# Fitting a nanobody to the helix and strand edge of FlaG

This site on the flagellar protein FlaG, from Betaproteobacteria, poses two chemical problems side by side. A helix mixes greasy side chains with charged ones, so a binder has to cover the former without stranding the latter. Beside it, a strand offers backbone groups that need hydrogen-bonding partners in register.

The target sequence is: MLQASSEAVANPTPERILQAVHEIRRAVEPIANNLNFSIDQESGKTVIRVVDSKTREFIRQIPSEELLSISHALSRLAGLLVQAKA

The starting nanobody is: QVQLQESGGGLVQTGGSLRLSCKASGRTFSKYYMAWSRQAPGKQREFVASIFSSGKITYYSGSVKGRFTVSRDNAKETVYLQMNDLKPEDSAVYYCAAGGEDQVTSRPEDFDYWGRGTQVTVSS

Structure prediction before any mutation:
Amino acid sequence: MLQASSEAVANPTPERILQAVHEIRRAVEPIANNLNFSIDQESGKTVIRVVDSKTREFIRQIPSEELLSISHALSRLAGLLVQAKA
Amino acid sequence: QVQLQESGGGLVQTGGSLRLSCKASGRTFSKYYMAWSRQAPGKQREFVASIFSSGKITYYSGSVKGRFTVSRDNAKETVYLQMNDLKPEDSAVYYCAAGGEDQVTSRPEDFDYWGRGTQVTVSS
Repeated sequence: MLQASSEAVANPTPERILQAVHEIRRAVEPIANNLNFSIDQESGKTVIRVVDSKTREFIRQIPSEELLSISHALSRLAGLLVQAKA
Repeated sequence: QVQLQESGGGLVQTGGSLRLSCKASGRTFSKYYMAWSRQAPGKQREFVASIFSSGKITYYSGSVKGRFTVSRDNAKETVYLQMNDLKPEDSAVYYCAAGGEDQVTSRPEDFDYWGRGTQVTVSS
């Protein structure tokens, strides 16, 4: 069985980006619960802006490709810790 | 099980601002992914902005980036759309929508619940 999701990585859907941001926020919530994420279009590309919700200070802007890589790494780590079987 | 009612629409001049509200009724507002869409005459309904149940993740279409802000107040069971620097192209009926967060979407046709809409008209 081939990984159909690998074909979408080059041009990810908004839904996949939204889910990745959601997973990242949940994963970092225990250590950084003051983060807000805005998923924006910039020059035809999707970027994620991270802002501190208390100070309203801009923290960073993350390209969608990097965000998806982070989400993938978190999922792999979670799988190693839980050892879920189909 | 969720009923949505939009308000705050009206007539505004180019460059002006409006704030739309969407009041939800139902026990589970705090669990829903909320979105705004709009539909101009003769066009298909277009995604505008969305916000996760926590209020901490927002998403905007390219056409409204930097001009519109979506927010929510879960205690008041209300989602808002602050629209600044309005243009005639923003004239439409604006709809509030709700869906589950286990499979989020930006496609208007995929949301579970819809409001009746509020008209926004931006004059030149």

Numbering runs sequentially along each chain, without an antibody scheme, and replacements are always in the binder. All structures and binding effects here are predicted, and none is measured.

Initially, the binder's K56, T58 and Y60 pair their backbone with the target's F37 and I39. Binder F52, I57, Y59 and V104 lie against the helix, while T105 and S106 hydrogen-bond to target E15. Each step is made from, and compared with, the best design so far.

## Step 1: S54Y, I57M and S106G

Together, S54Y, I57M and S106G are disfavored by the calculation. In CDR2, S54 only grazes target R25, but I57 packs against target V21, H22, R25 and F37. In CDR3, glycine removes a hydroxyl that bonds to target E15. The variant has no reliable pose, so its contacts cannot be read.

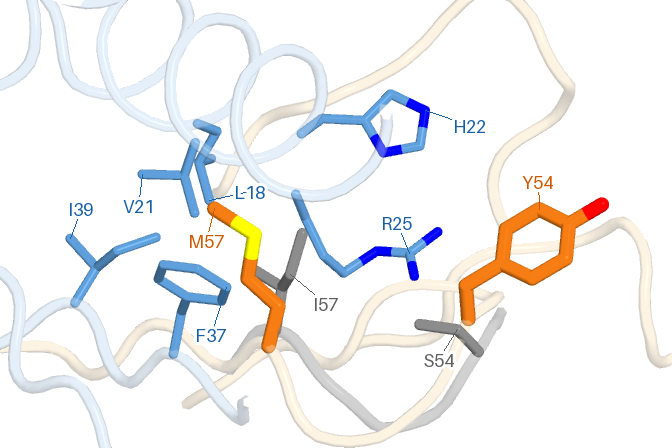
I57M and S54Y, overlaid on the earlier pose near target V21, H22, R25 and F37, with old side chains gray, new ones orange and target residues blue. Only one of the repeated predictions is pictured each time, with dashes for its possible hydrogen bonds; some don't hold up in repeat predictions, and the text doesn't count them.

## Step 2: Y33T, F52G and D102S

The combination Y33T, F52G and D102S is disfavored. Y33 in CDR1 and D102 in CDR3 scarcely reach the target, whereas F52 in CDR2 covers its L18 and H22. Shrinking both aromatics may leave a hollow, but again no dependable pose emerges to check this.

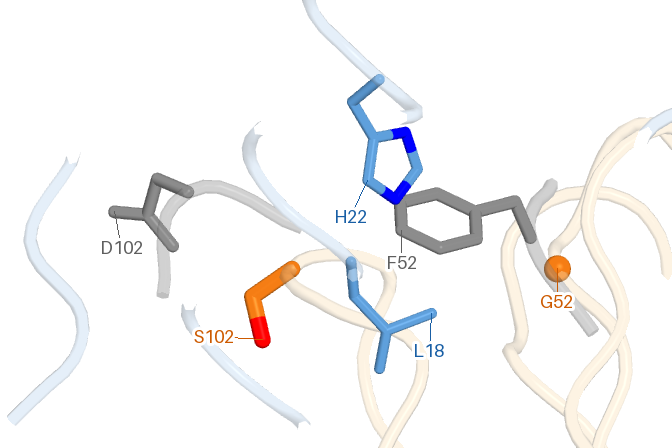
F52G and D102S, with target L18 and H22.

## Step 3: S106T

The calculation favors S106T, and it is carried forward. Threonine bonds to target E15 through both backbone and side chain, just as serine does. The contacts do not explain the gain, though the branched side chain might steady the loop.

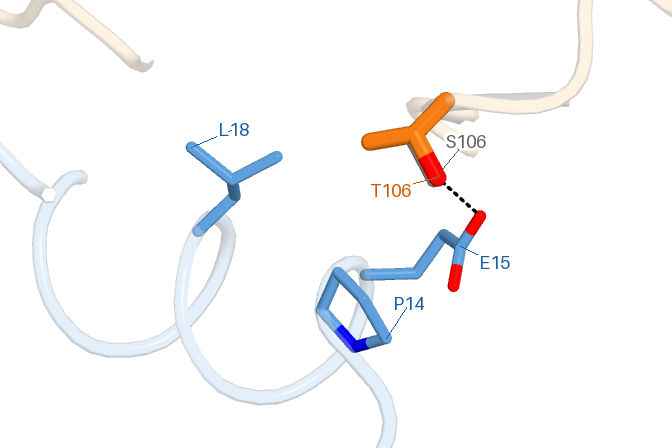
S106T beside target P14, E15 and L18.

## Step 4: F52D and K56H

F52D with K56H is favored, and both are kept. Lysine 56 holds a positive charge close to target R25; histidine instead hydrogen-bonds to R25 and target N36, preserving the backbone pairing. Aspartate 52 gives up target L18 but still touches H22, and binder V104 and T106 gain packing on the helix. Relief of charge repulsion is a plausible reason, though neither replacement is tested alone.

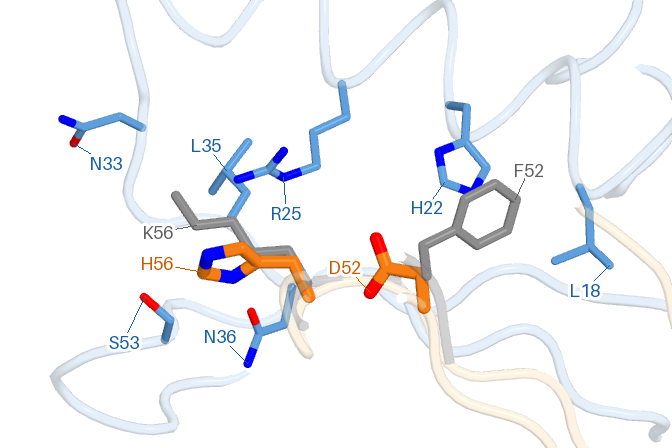
K56H and F52D among target L18, H22, R25 and N36.

## Step 5: Y33W

Y33W is strongly disfavored. Tryptophan packs on target L18, which tyrosine only brushes, but binder D52 and V104 lose target H22, and T106 loses target P14. The larger ring seems to gain its contact by displacing its neighbors from the helix.

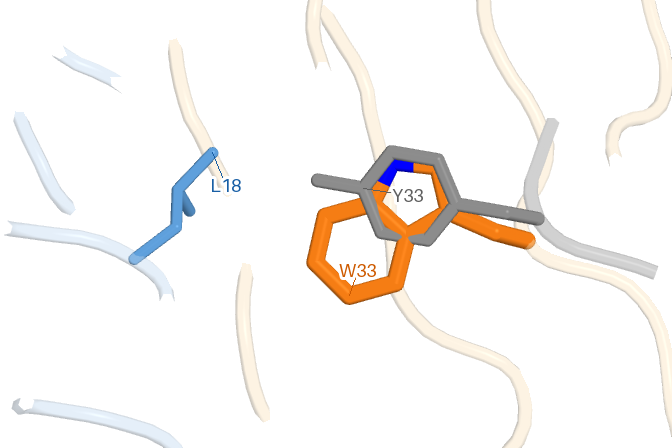
Y33W next to target L18.

## Step 6: Y33T and D52G

The calculation disfavors Y33T with D52G. Neither smaller residue keeps a steady contact with the target. Binder V104 also leaves target H22, and T106 loses a hydrogen bond to target E15, suggesting that one or both original side chains support CDR3.

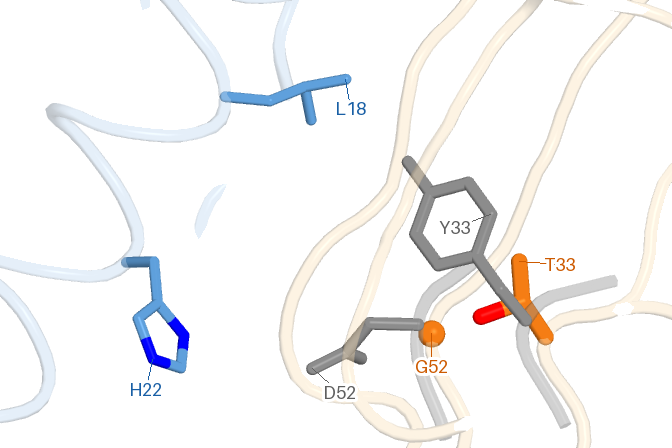
Y33T and D52G, with target L18 and H22.

## Step 7: I57V

On its own, I57V is strongly disfavored. Valine still packs on target V21 and H22 but, one carbon shorter, no longer reaches R25. Binder H56 loses its hydrogen bond to that arginine too, so isoleucine probably helps hold it in place.

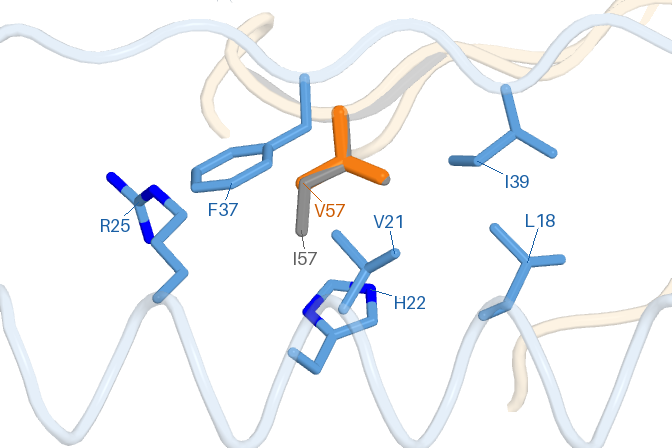
I57V facing target V21, H22 and R25.

## Step 8: H56D, T106H and R107K

H56D, T106H and R107K are strongly disfavored as a set. Binder D56 and D52 both form salt bridges with target R25, but position 56 loses its bond to target N36. Histidine 106 keeps target P14 while dropping both bonds to E15, which position 107 hardly touches before or after. The new charge pairs apparently cannot repay those losses.

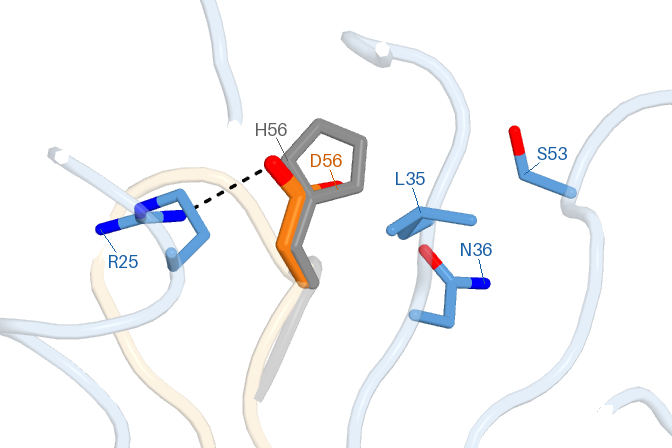
H56D near target R25, L35, N36 and S53.

## Step 9: H56F and I57V

The pair H56F and I57V is strongly disfavored. Phenylalanine packs on target R25 but has no ring nitrogens to bond with it or with target N36. Valine again falls short of R25, and since it is costly alone, the phenylalanine's share is uncertain.

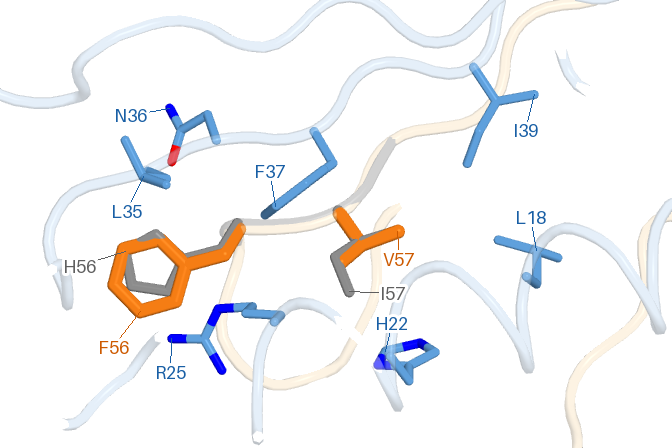
H56F and I57V beside target H22, R25, N36 and F37.

## Step 10: T58L

The calculation disfavors T58L. Leucine preserves the main-chain pairing with target F37 and I39, but lacks the hydroxyl that bonds to the F37 backbone. Although binder H56 gains a bond to target L35, this position seems to want a side chain with a polar partner.

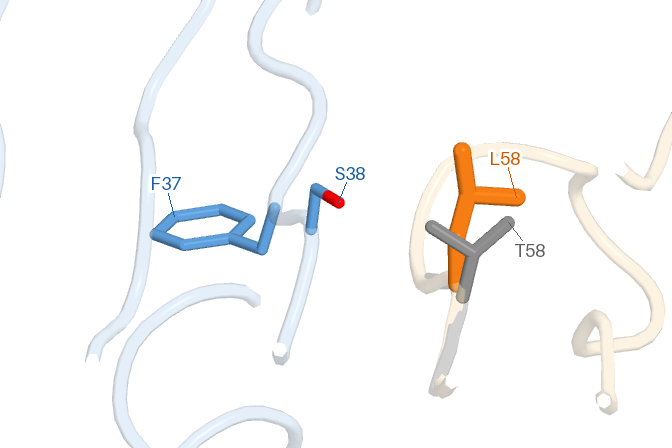
T58L alongside target F37 and S38.

## Step 11: T58E, V104I and T106Y

T58E, V104I and T106Y are favored together, and all three go forward. Glutamate 58 keeps the strand pairing, hydrogen-bonds to target N36 and forms a salt bridge with target R56. Isoleucine 104 adds target Q19 to its packing on L18 and H22. Tyrosine 106 lies over target P14 and E15, still bonding to E15, though no longer through its backbone.

Binder T105 lets go of E15, while G55 gains a bond to target N36 and H56 bonds to target L35 and S53. The benefit could come from the helix side, the strand side or both.

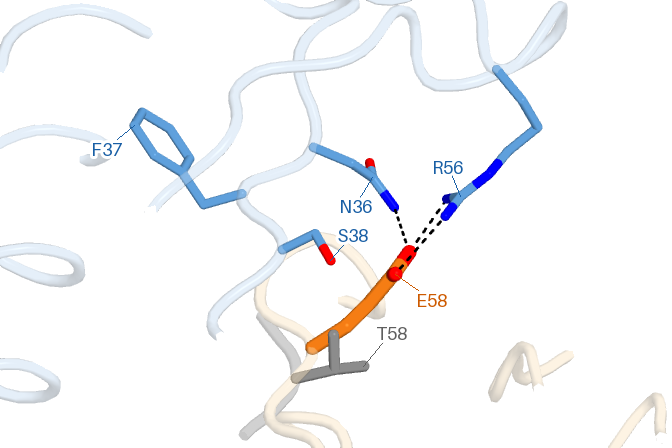
T58E with target N36, F37, S38 and R56.

## Step 12: D52E, H56Y and Y106D

The calculation strongly disfavors D52E, H56Y and Y106D together. Tyrosine 56 bonds to target R25 but gives up histidine's links to target L35, N36 and S53. Neither new acid finds a steady contact, and aspartate 106 may be repelled by target E15. Binder Y59 also comes away from target P14 and L18.

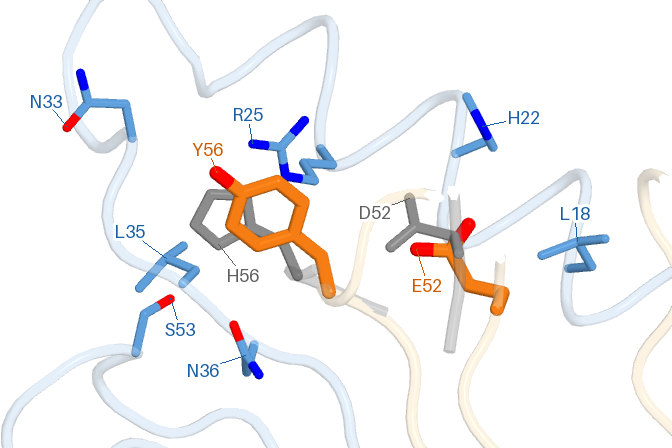
H56Y and D52E around target H22, R25, N36 and S53.

## Step 13: I57V and R107I

I57V with R107I is strongly disfavored. In the best design so far, binder R107 forms a salt bridge with target E15, which isoleucine cannot make. The variant cannot be placed with confidence, and the valine alone might account for the outcome.

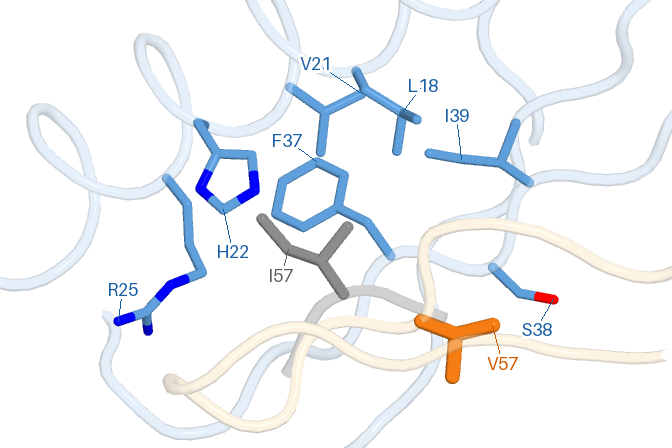
I57V, overlaid on the earlier pose near target V21, H22 and R25.

## Step 14: E58H

E58H is disfavored. Histidine keeps the backbone pairing and rests on target S38, but loses the bond to target N36 and the salt bridge with target R56. Binder G55 and H56 each lose a hydrogen bond as well, suggesting that the carboxylate organizes this polar patch.

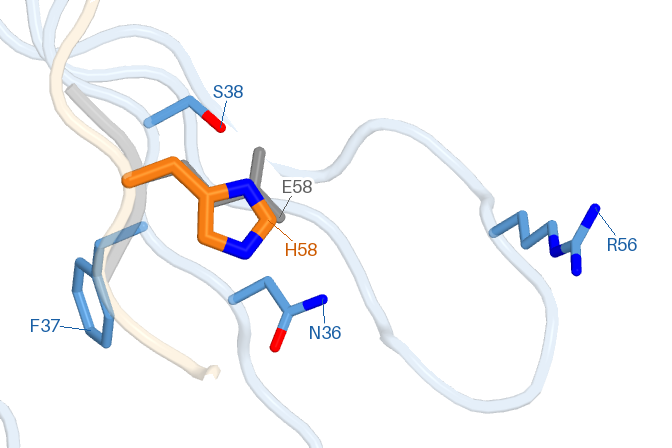
E58H among target N36, F37, S38 and R56.

## Step 15: G55D and Y106V

Combining G55D and Y106V is strongly disfavored. Aspartate 55 retains the backbone bond to target N36, yet binder E58 loses that partner and H56 loses target S53. Valine 106 touches target P14 but neither covers nor bonds to E15. Polar contacts suffer in both loops, so either replacement could be responsible.

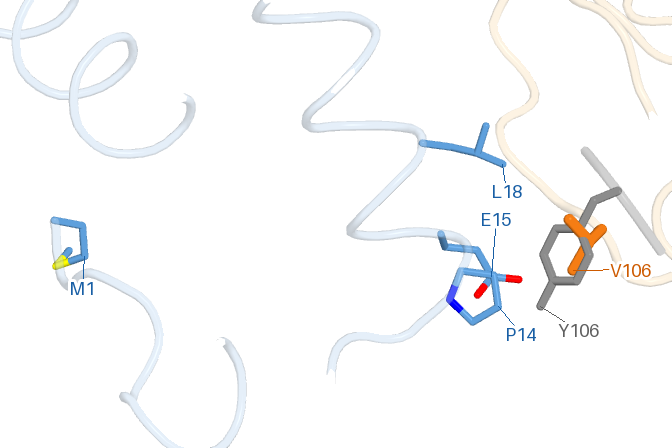
Y106V near target P14, E15 and L18.

## Step 16: D52P and R107K

The calculation strongly disfavors D52P with R107K. Proline still packs on target H22, and lysine still pairs with target E15. The losses lie nearby, in the hydrogen bonds from binder G55, H56 and Y106 to target N36, L35 and E15, respectively. Proline may distort CDR2, or lysine may shift CDR3.

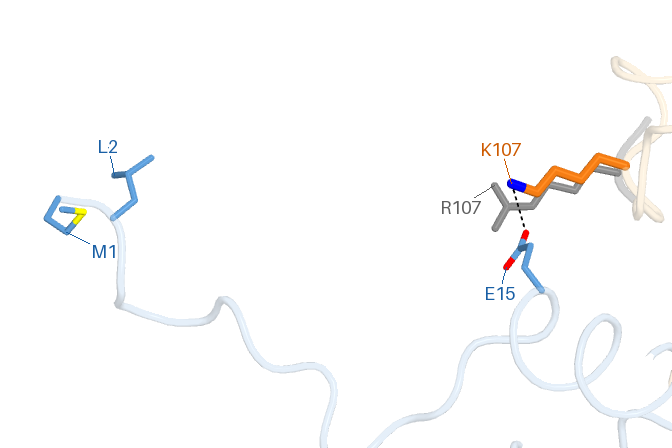
R107K with target M1, L2 and E15.

## Step 17: Y33M, H56R and Y106Q

Taken together, Y33M, H56R and Y106Q are disfavored. Methionine 33 and glutamine 106 make no lasting target contacts. The binder's new arginine bonds to the backbone of target N33, but abandons L35, N36 and S53. It also returns a positive charge to the vicinity of target R25, probably at some cost.

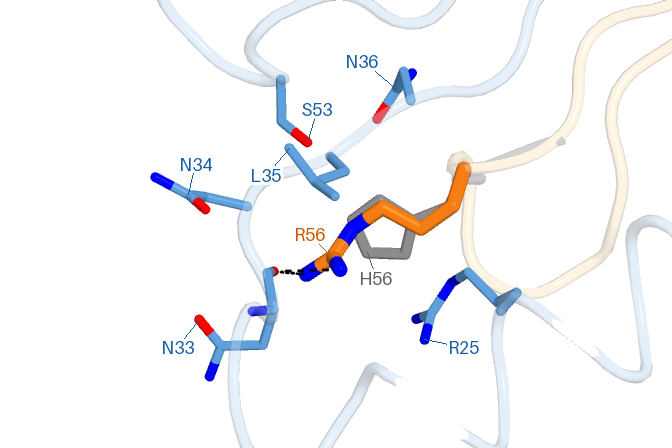
H56R beside target R25, N33, N36 and S53.

## Step 18: D52T

D52T alone is strongly disfavored. Threonine only skims target H22, while binder Y60, I104 and Y106 lose contacts with target D40, Q19 and E15, respectively. Aspartate may help seat the whole binder, perhaps aided by the nearby positive charge of target R25, though its one direct contact hardly explains so large an effect.

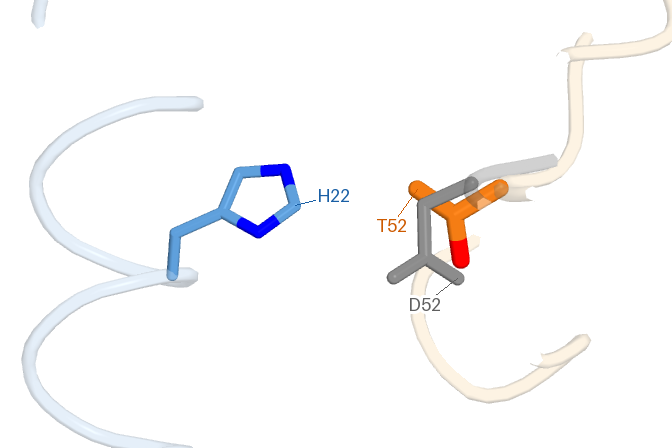
D52T next to target H22.

## Step 19: S54T

S54T is neither favored nor disfavored by the calculation, and serine stays. Threonine packs on target R25, which serine only grazes, but this peripheral contact brings no clear predicted benefit.

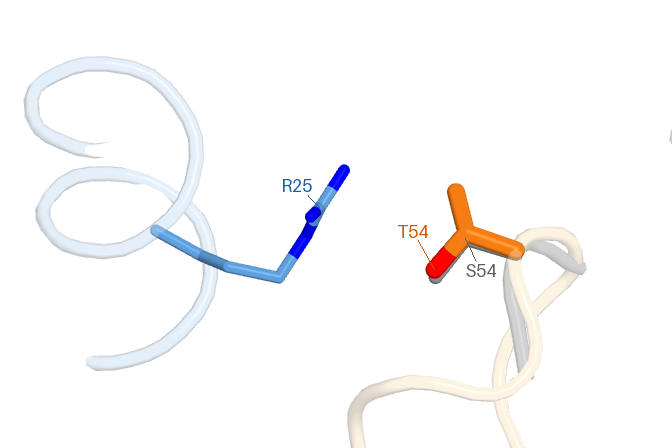
S54T next to target R25.

## The resulting design

The best design overall comes from step 11 and carries F52D, K56H, T58E, V104I and S106Y relative to the start. The calculation strongly favors it over the starting nanobody and models its interface with confidence.

Its sequence is: QVQLQESGGGLVQTGGSLRLSCKASGRTFSKYYMAWSRQAPGKQREFVASIDSSGHIEYYSGSVKGRFTVSRDNAKETVYLQMNDLKPEDSAVYYCAAGGEDQITYRPEDFDYWGRGTQVTVSS

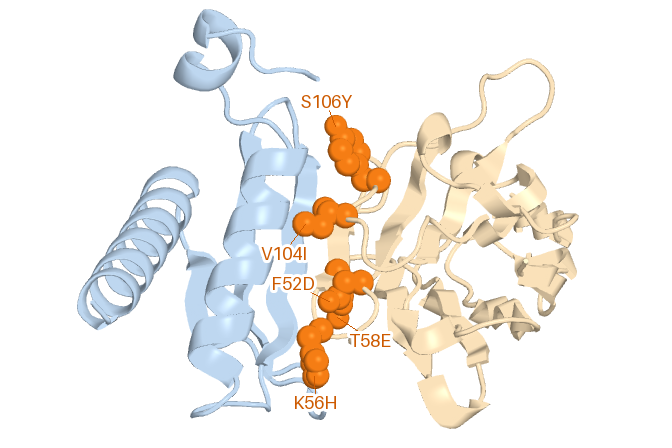
The final complex, with the target pale blue, the binder pale orange and side chains that differ from the start as orange spheres.

## What this target wants

Along the strand, the predictions favor backbone pairing from binder positions 56, 58 and 60 to target F37 and I39, reinforced by polar side chains. Histidine suits 56, where it packs on target R25 and bonds to L35, N36 and S53. Glutamate suits 58, reaching target N36 and R56.

Against the helix, they favor isoleucine at binder 57, long enough to span target V21, H22 and R25, and aspartate at 52 beside H22. Binder Y59 and I104 cover target L18. Position 106 does best in designs where it both packs on target P14 and hydrogen-bonds to E15, with binder R107 supplying a countercharge.

The clearest things to avoid are tryptophan at binder 33, threonine at 52, valine at 57, and leucine or histidine at 58. A positive charge at 56 also looks unhelpful, though that evidence comes only from combined replacements. Throughout, the predictions give little reward for a new contact made at the expense of those around it.